A protein surface that mixes hydrocarbon with charge poses a double problem. A binder must cover the nonpolar side chains closely enough to exclude water, yet leave the neighboring polar groups with either solvent or a suitable partner. The target here, plasmid stabilization system protein ParE from Bacteroidia, presents such a surface, made of helices and an adjoining strand. All structures and binding outcomes described here are computed from models of the two proteins together, and none is measured.

The target sequence is: MQNIYKLIWANEALLSLKEIIEYLEANWTQTEIKKFARLLDKHLNLLLKNPFLYPKDPALHNLRKAVISKQVSIFYRITSTEIHIISLFDNRQNPQKMRK

The starting binder, a minibinder of 85 residues, is: MSELEKRLEEALREREEIKRELQEAFKKFKEALKKSGASKEEINEGFKEMLAFLIERLQEVNGKNNSFVADFLLEYLDFKEEILQ

Here is the predicted structure of the unmutated complex.
Amino acid sequence: MQNIYKLIWANEALLSLKEIIEYLEANWTQTEIKKFARLLDKHLNLLLKNPFLYPKDPALHNLRKAVISKQVSIFYRITSTEIHIISLFDNRQNPQKMRK
Amino acid sequence: MSELEKRLEEALREREEIKRELQEAFKKFKEALKKSGASKEEINEGFKEMLAFLIERLQEVNGKNNSFVADFLLEYLDFKEEILQ
């Protein structure tokens, strides 16, 4: 594996990010929202430095899950030189949707 | 080498263009608030519109190197903090 990776965001992951920010803006202080954004940045940089940090999970169709807080996870996949951010998940945002 | 320089220049232009558009949106938002004395609801709707704009713009460059998504999110949040103080 080459040591230079690119981050590629799926459109659904960007939409999930938007929804998470909107939820946080409705329910949390600005300080807490900035903490989330900084944690996201930190973990994306960790993935760029060490894409294999989190193992593949066969139950998730070999996606990798990075837990960035108690509520938020990043689901991603690695190809040869790319890290694909497939989705973001916030377990408190839409609990009824998750049961569907 | 000129190929590599061209690719770097294109990536920098894309990043700078998004930054410029976001800064222009910030400026227009400030001007509108000063003129109208906007309500808390109107301010919140304006922030929702700016976030949607940022996400749509980032989606347009999707499939390229999107290493700057978190950076622009933080710029939006820094601006929001400035306005709400």
């Amino acid at each position: 594996m080459q040591n230079i990776y690119k981050l590629i965001w799926a459109n659904e992951a960007l939409l999930s990010l938007k929804e998470i920010i909107e939820y946080l803006e409705a329910n949390w202080t600005q300080t807490e929202i900035k903490k989330f954004a900084r944690l996201l940045d930190k973990h994306l940089n960790l993935l760029l430095k060490n894409p294999f940090l989190y193992p593949k999970d066969p139950a998730l169709h070999n996606l990798r899950k990075a837990v960035i807080s108690k509520q938020v996870s990043i689901f991603y996949r690695i190809t040869s030189t790319e890290i694909h951010i497939i989705s973001l998940f916030d377990n408190r945002q839409n609990p009824q949707k998750m049961r569907k | 080498m000129s190929e590599l320089e061209k690719r770097l220049e294109e990536a920098l232009r894309e990043r700078e263009e998004i930054k410029r558009e976001l800064q222009e949106a910030f400026k227009k938002f400030k001007e509108a608030l000063k003129k109208s004395g906007a309500s808390k609801e109107e301010i919140n709707e304006g922030f929702k519109e700016m976030l949607a704009f940022l996400i749509e713009r980032l989606q347009e460059v999707n499939g390229k190197n999107n290493s700057f998504v978190a950076d622009f999110l933080l710029e939006y949040l820094d601006f929001k903090e400035e306005i709400l103080q």

The binder meets the target through its second helix, its third helix and the loop between them. Helix 2 lies against target Leu14, Lys18 and Ile21, the loop follows the target strand around Leu7 and Trp9, and helix 3 runs from target Asp41 toward Gln30 and Glu25. Each variant carries one mutation in the binder and is compared with the baseline, the best design up to that point.

E81L makes predicted binding much weaker. In the baseline, Glu81 of binder helix 3 rests against target Gln30 and forms a salt bridge with target Lys34. Leucine can neither pair with a charge nor form side-chain hydrogen bonds, and the variant has no reliably modeled position on the target. This polar patch appears to suit a carboxylate, and Glu81 stays.

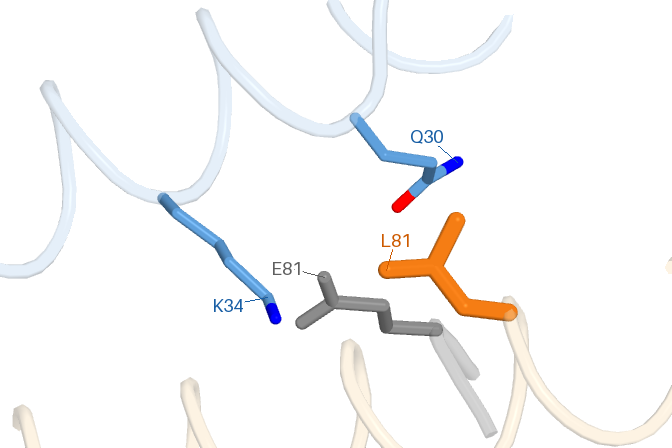
E81L is shown beside target Gln30 and Lys34, with the old side chain in gray, the new one in orange and target residues in blue. Here and below, any dashes link polar atoms that lie close in one sampled model; the description keeps to bonds found in a majority of the models.

The predicted effect of L74K is strongly unfavorable for binding. Binder Leu74, also in helix 3, covers target Ala37, whereas the lysine only grazes Ala37 and Asp41 and gains no salt bridge. Elsewhere, binder Asn62 loses its hydrogen bond to the backbone of target Trp9, and binder Glu81 leaves target Gln30. A flexible, charged side chain is probably a poor cover for the alanine methyl group, so the leucine is kept.

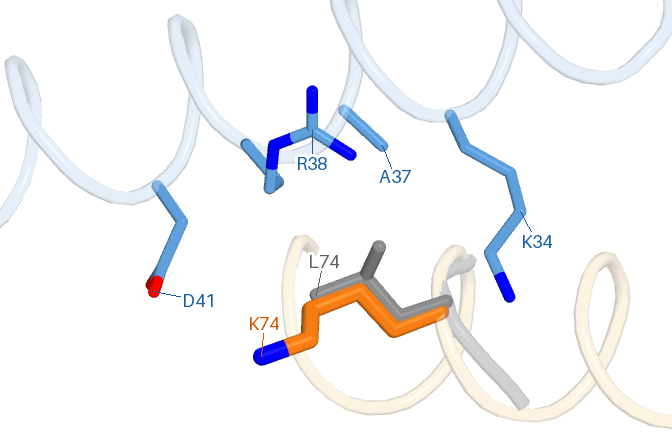
L74K is shown with target Lys34, Ala37, Arg38 and Asp41.

For D78M, the prediction is a large setback. Binder Asp78 lies one helical turn from Glu81 and shares its salt-bridge partner, target Lys34. With uncharged methionine in its place, the model cannot settle on a bound arrangement. The result suggests that one acid near Lys34 does not make the other dispensable, and Asp78 remains.

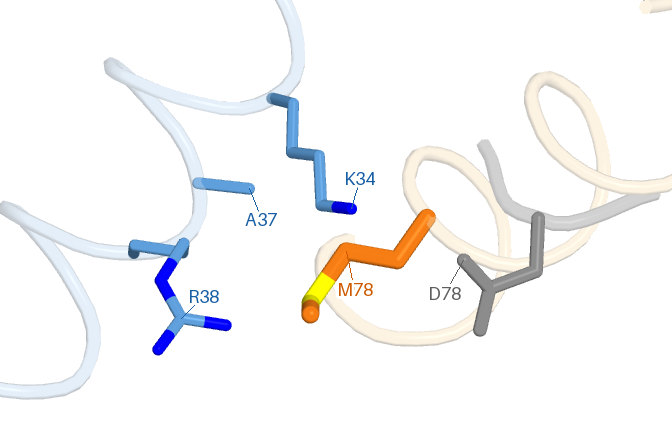
D78M is shown with target Lys34, Ala37 and Arg38.

V69I is expected to make binding weaker. Binder Val69, near the start of helix 3, touches both Trp9 and Leu14 of the target, but isoleucine keeps only Trp9. Binder Leu58 also loses target Leu14, and binder Glu81 loses target Gln30. Since the mutation adds just one methylene group, the likely difficulty is fit within an already snug space. Valine is retained.

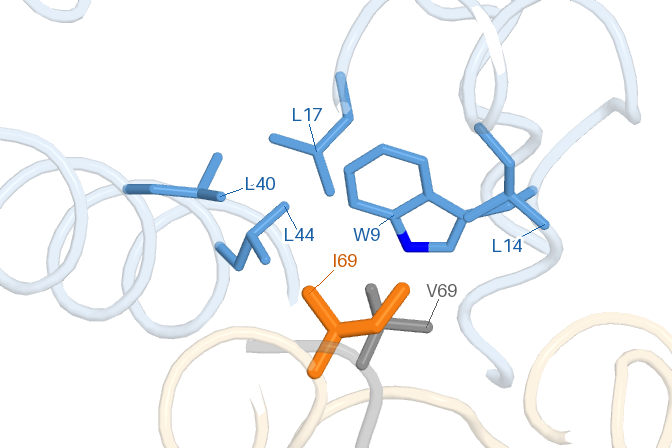
V69I is shown among target Trp9, Leu14, Leu17, Leu40 and Leu44.

A70H has a strongly unfavorable effect on computed binding. Binder Ala70 sits against target Asp41 in helix 3. Histidine keeps that contact, adds a hydrogen bond to Asp41 and reaches target Leu44. However, the binder loop loses both the contact of Asn65 with target Lys6 and the backbone hydrogen bond of Asn66 with target Leu7. The ring may gain its local contacts by displacing the loop from the strand, and the mutation is dropped.

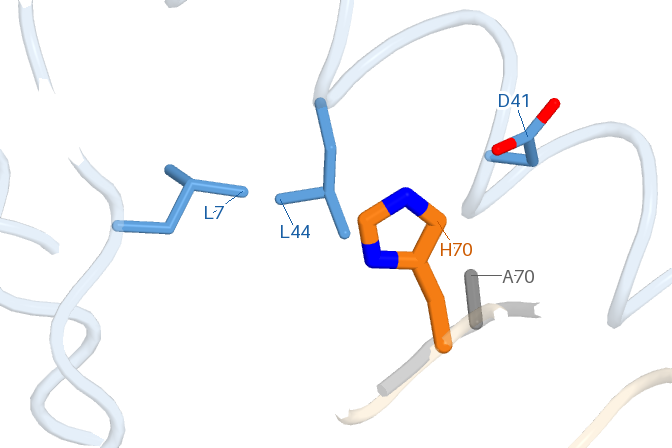
A70H is shown with target Leu7, Asp41 and Leu44.

Q59M comes out as a predicted improvement. Binder Gln59, in helix 2, touches target Leu14, and methionine extends that contact to Asn11 and Leu15. Replacing a polar amide with a flexible thioether plausibly lets the side chain spread over the two leucines at less cost in lost hydration. The Met59 variant becomes the baseline.

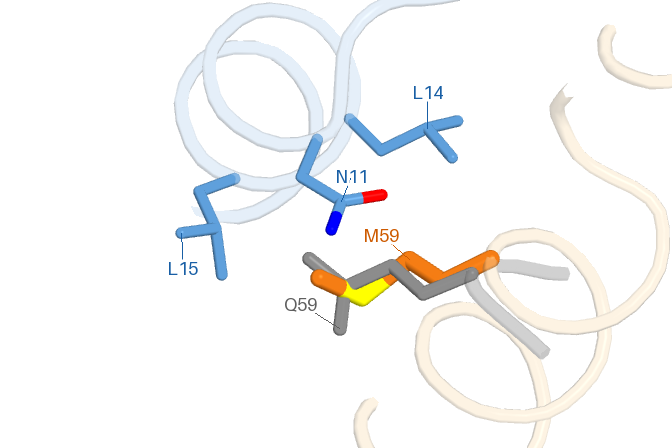
Q59M is shown against target Asn11, Leu14 and Leu15.

N65E makes predicted binding essentially no different. In the current baseline, Asn65 of the binder loop touches target Lys6 and forms a hydrogen bond to the backbone of target Leu7. Glutamate keeps the Lys6 contact without making a salt bridge. The bond to Leu7 disappears, as does that from binder Asn62 to the target Trp9 backbone. These losses are evidently tolerated, but with nothing gained Asn65 stays.

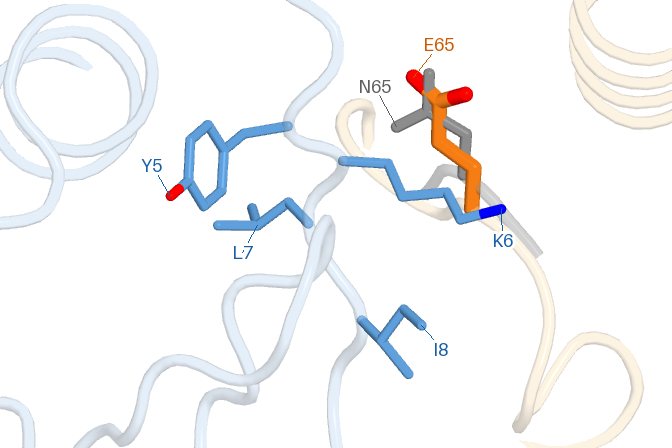
N65E is shown beside target Tyr5, Lys6, Leu7 and Ile8.

The modeled effect of L77E on binding is very unfavorable. Binder Leu77, in helix 3, lies against target Ile33 and Lys34, and its backbone forms a hydrogen bond to target Gln30. The glutamate variant yields no dependable model of the complex. Although an acid near Lys34 might seem attractive, this position probably needs hydrocarbon to cover Ile33, and Leu77 is kept.

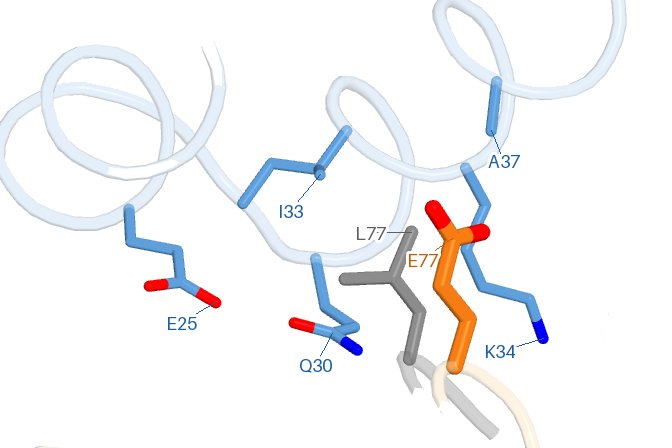
L77E is overlaid on the baseline pose, with target Glu25, Gln30, Ile33, Lys34 and Ala37.

L58K amounts to a major setback in predicted binding. Leu58 of binder helix 2 joins Ile55, Met59 and Val69 in surrounding target Leu14. With lysine there, the placement of the binder becomes uncertain. A charge is presumably costly to accommodate in this nonpolar cluster, and the baseline keeps its leucine.

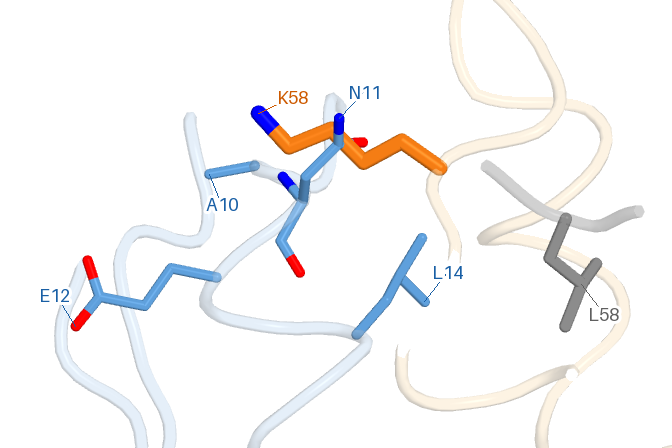
L58K is overlaid on the baseline pose, with target Ala10, Asn11, Glu12 and Leu14.

S67Q leaves computed binding about the same. Ser67 in the binder loop only skims target Leu7 and Leu48, and the longer glutamine makes fuller contact with both. Meanwhile, binder Asn62 loses its hydrogen bond to the target Trp9 backbone. Gain and loss may offset each other, or a polar amide may simply earn little against leucines. Ser67 is carried forward.

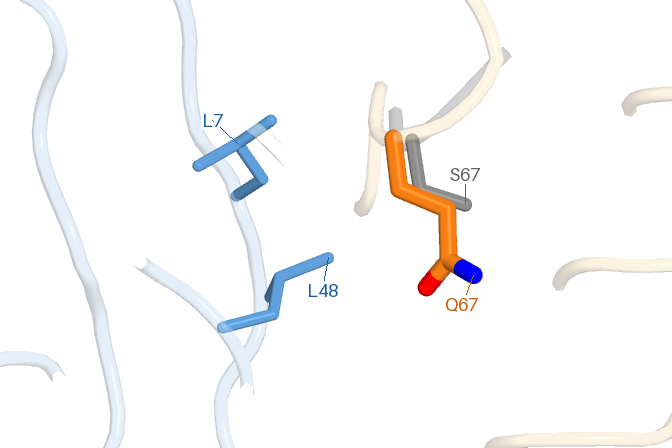
S67Q is shown beside target Leu7 and Leu48.

V69I, now tested alongside Met59, is again predicted to be unfavorable for binding. As before, binder Val69 touches target Trp9 and Leu14, and isoleucine gives up Leu14. This time no other contacts are lost, which strengthens the inference that the problem lies in the local fit. Valine stays.

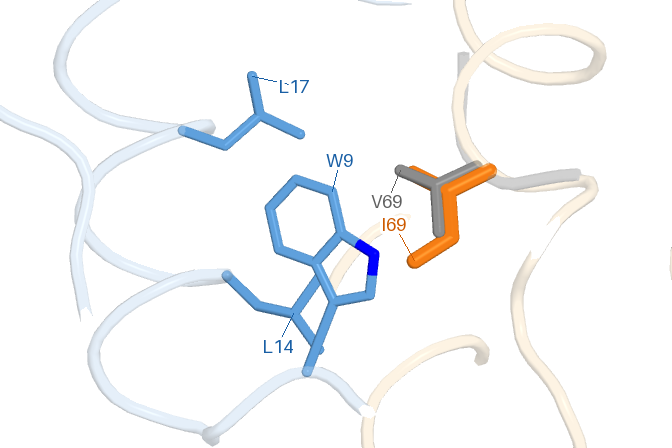
V69I is shown with target Trp9, Leu14 and Leu17.

For L74E, the computed result is a setback. In this baseline, binder Leu74 contacts target Ala37 and Arg38. Glutamate loses both and brings its negative charge close to target Asp41, while the bond from binder Asn62 to the target Trp9 backbone is also lost. Repulsion may contribute, but lysine fares poorly here too, so the shared cause is more likely the loss of nonpolar packing. Leu74 remains.

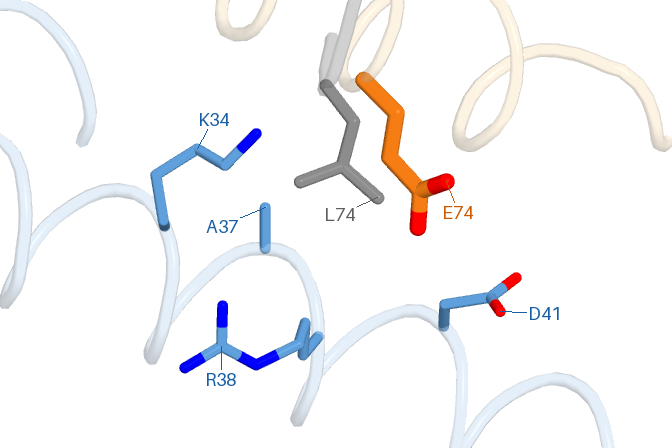
L74E is shown with target Lys34, Ala37, Arg38 and Asp41.

L73R is predicted to make binding far weaker. Binder Leu73, in helix 3, spans target Ile21 and Ala37 near the middle of the interface. The arginine variant cannot be placed on the target with any assurance. Its large, well-hydrated guanidinium group is probably ill suited to such nonpolar surroundings, and the mutation is discarded.

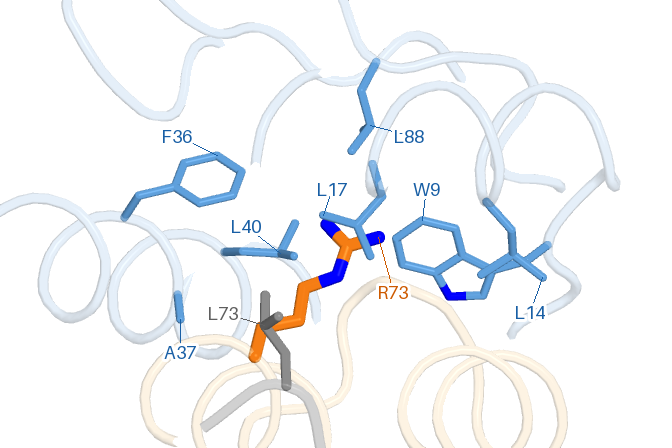
L73R is overlaid on the baseline pose, with target Trp9, Leu14, Leu17, Phe36, Ala37, Leu40 and Leu88.

The predicted effect of K80R is favorable for binding. Binder Lys80, toward the end of helix 3, forms a salt bridge with target Glu25. Arginine preserves the bridge, lies more closely along Glu25 and adds a hydrogen bond to target Gln30. Binder Tyr76 also gains packing against Glu25. The broad guanidinium group, with several hydrogen-bond donors, seems able to serve both polar neighbors at once. Arg80 joins Met59 in the baseline.

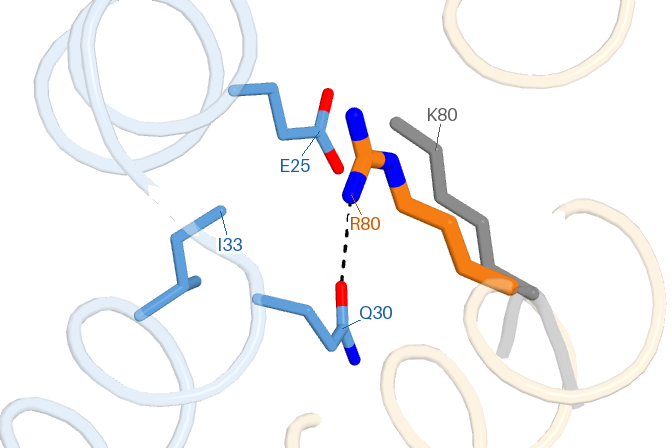
K80R is shown with target Glu25, Gln30 and Ile33.

A70P proves a neutral change in the prediction. Where binder Ala70 touches target Asp41, proline also reaches Leu40 and Leu44. Proline is compact and is often accommodated in the first turn of a helix, which may explain why it is tolerated. The added contacts bring no clear benefit, so alanine is retained.

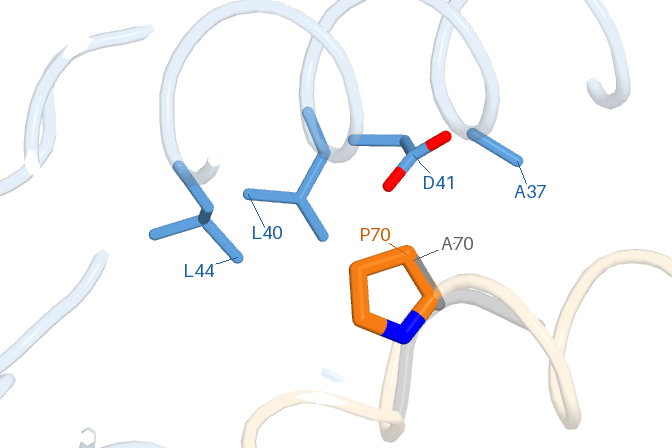
A70P is shown with target Ala37, Leu40, Asp41 and Leu44.

E81K makes modeled binding weaker. Like binder Glu81, the lysine touches target Gln30, but it cannot form the salt bridge with target Lys34. Both replacements at this position remove the acid and both fare worse, pointing to the value of that ion pair. The contacts do not explain why leucine shows the larger penalty. Glu81 stays.

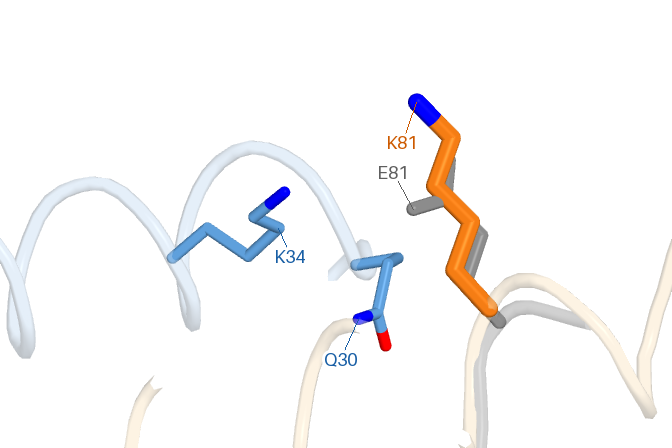
E81K is shown beside target Gln30 and Lys34.

A70Q has a strongly unfavorable predicted effect on binding. Glutamine trades the contact of binder Ala70 with target Asp41 for one with Leu44, and binder Asn62 loses its hydrogen bond to target Asn11. Together with the histidine and proline variants, this suggests that position 70 accepts compact side chains, while longer polar ones disturb the nearby loop. The baseline is unchanged.

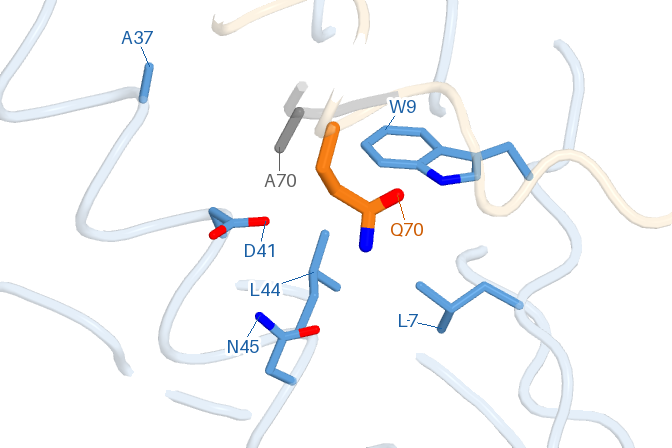
A70Q is shown with target Leu7, Trp9, Ala37, Asp41, Leu44 and Asn45.

The best design overall is Q59M/K80R. Its interface is modeled with confidence, and it is predicted to bind far better than the starting design.

Its sequence is: MSELEKRLEEALREREEIKRELQEAFKKFKEALKKSGASKEEINEGFKEMLAFLIERLMEVNGKNNSFVADFLLEYLDFREEILQ

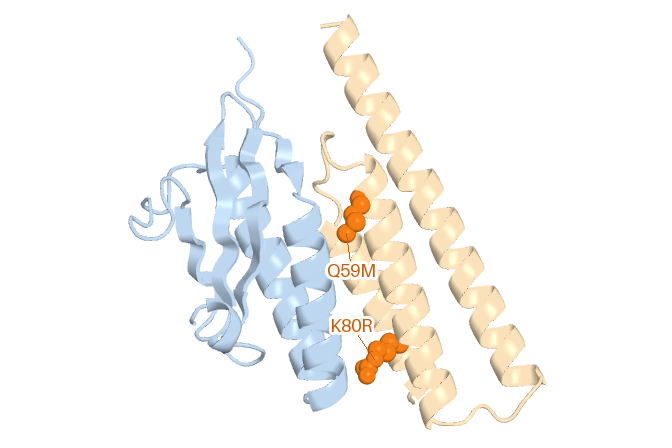
The final complex is shown with the target in pale blue, the binder in pale orange and the side chains changed by Q59M/K80R as orange spheres.

For this target, the predictions favor a nonpolar center with well-matched polar groups at its edges. Binder Leu58 and Met59 cover the region around target Leu14, with Val69 fitting between Trp9 and Leu14 better than isoleucine does. Binder Leu73, Leu74 and Leu77 cover target Ile21, Ala37 and Ile33, and charged replacements are disfavored at all three, as at position 58. At the polar end, the models prefer acids at binder positions 78 and 81 for target Lys34, and arginine at 80 for target Glu25 and Gln30. Binder Leu51, Ile55 and Tyr76 also make contacts, but their requirements are untested.

The binder loop tolerates some change at positions 65 and 67, while the best design retains the hydrogen bonds of Asn62 to target Trp9 and Asn11 and of Asn66 to target Leu7. Position 70 is best kept compact, as alanine or proline. The changes the predictions most discourage are adding charge to the nonpolar center, removing the acids that face target Lys34, and crowding the start of helix 3, even when a larger side chain offers a new hydrogen bond.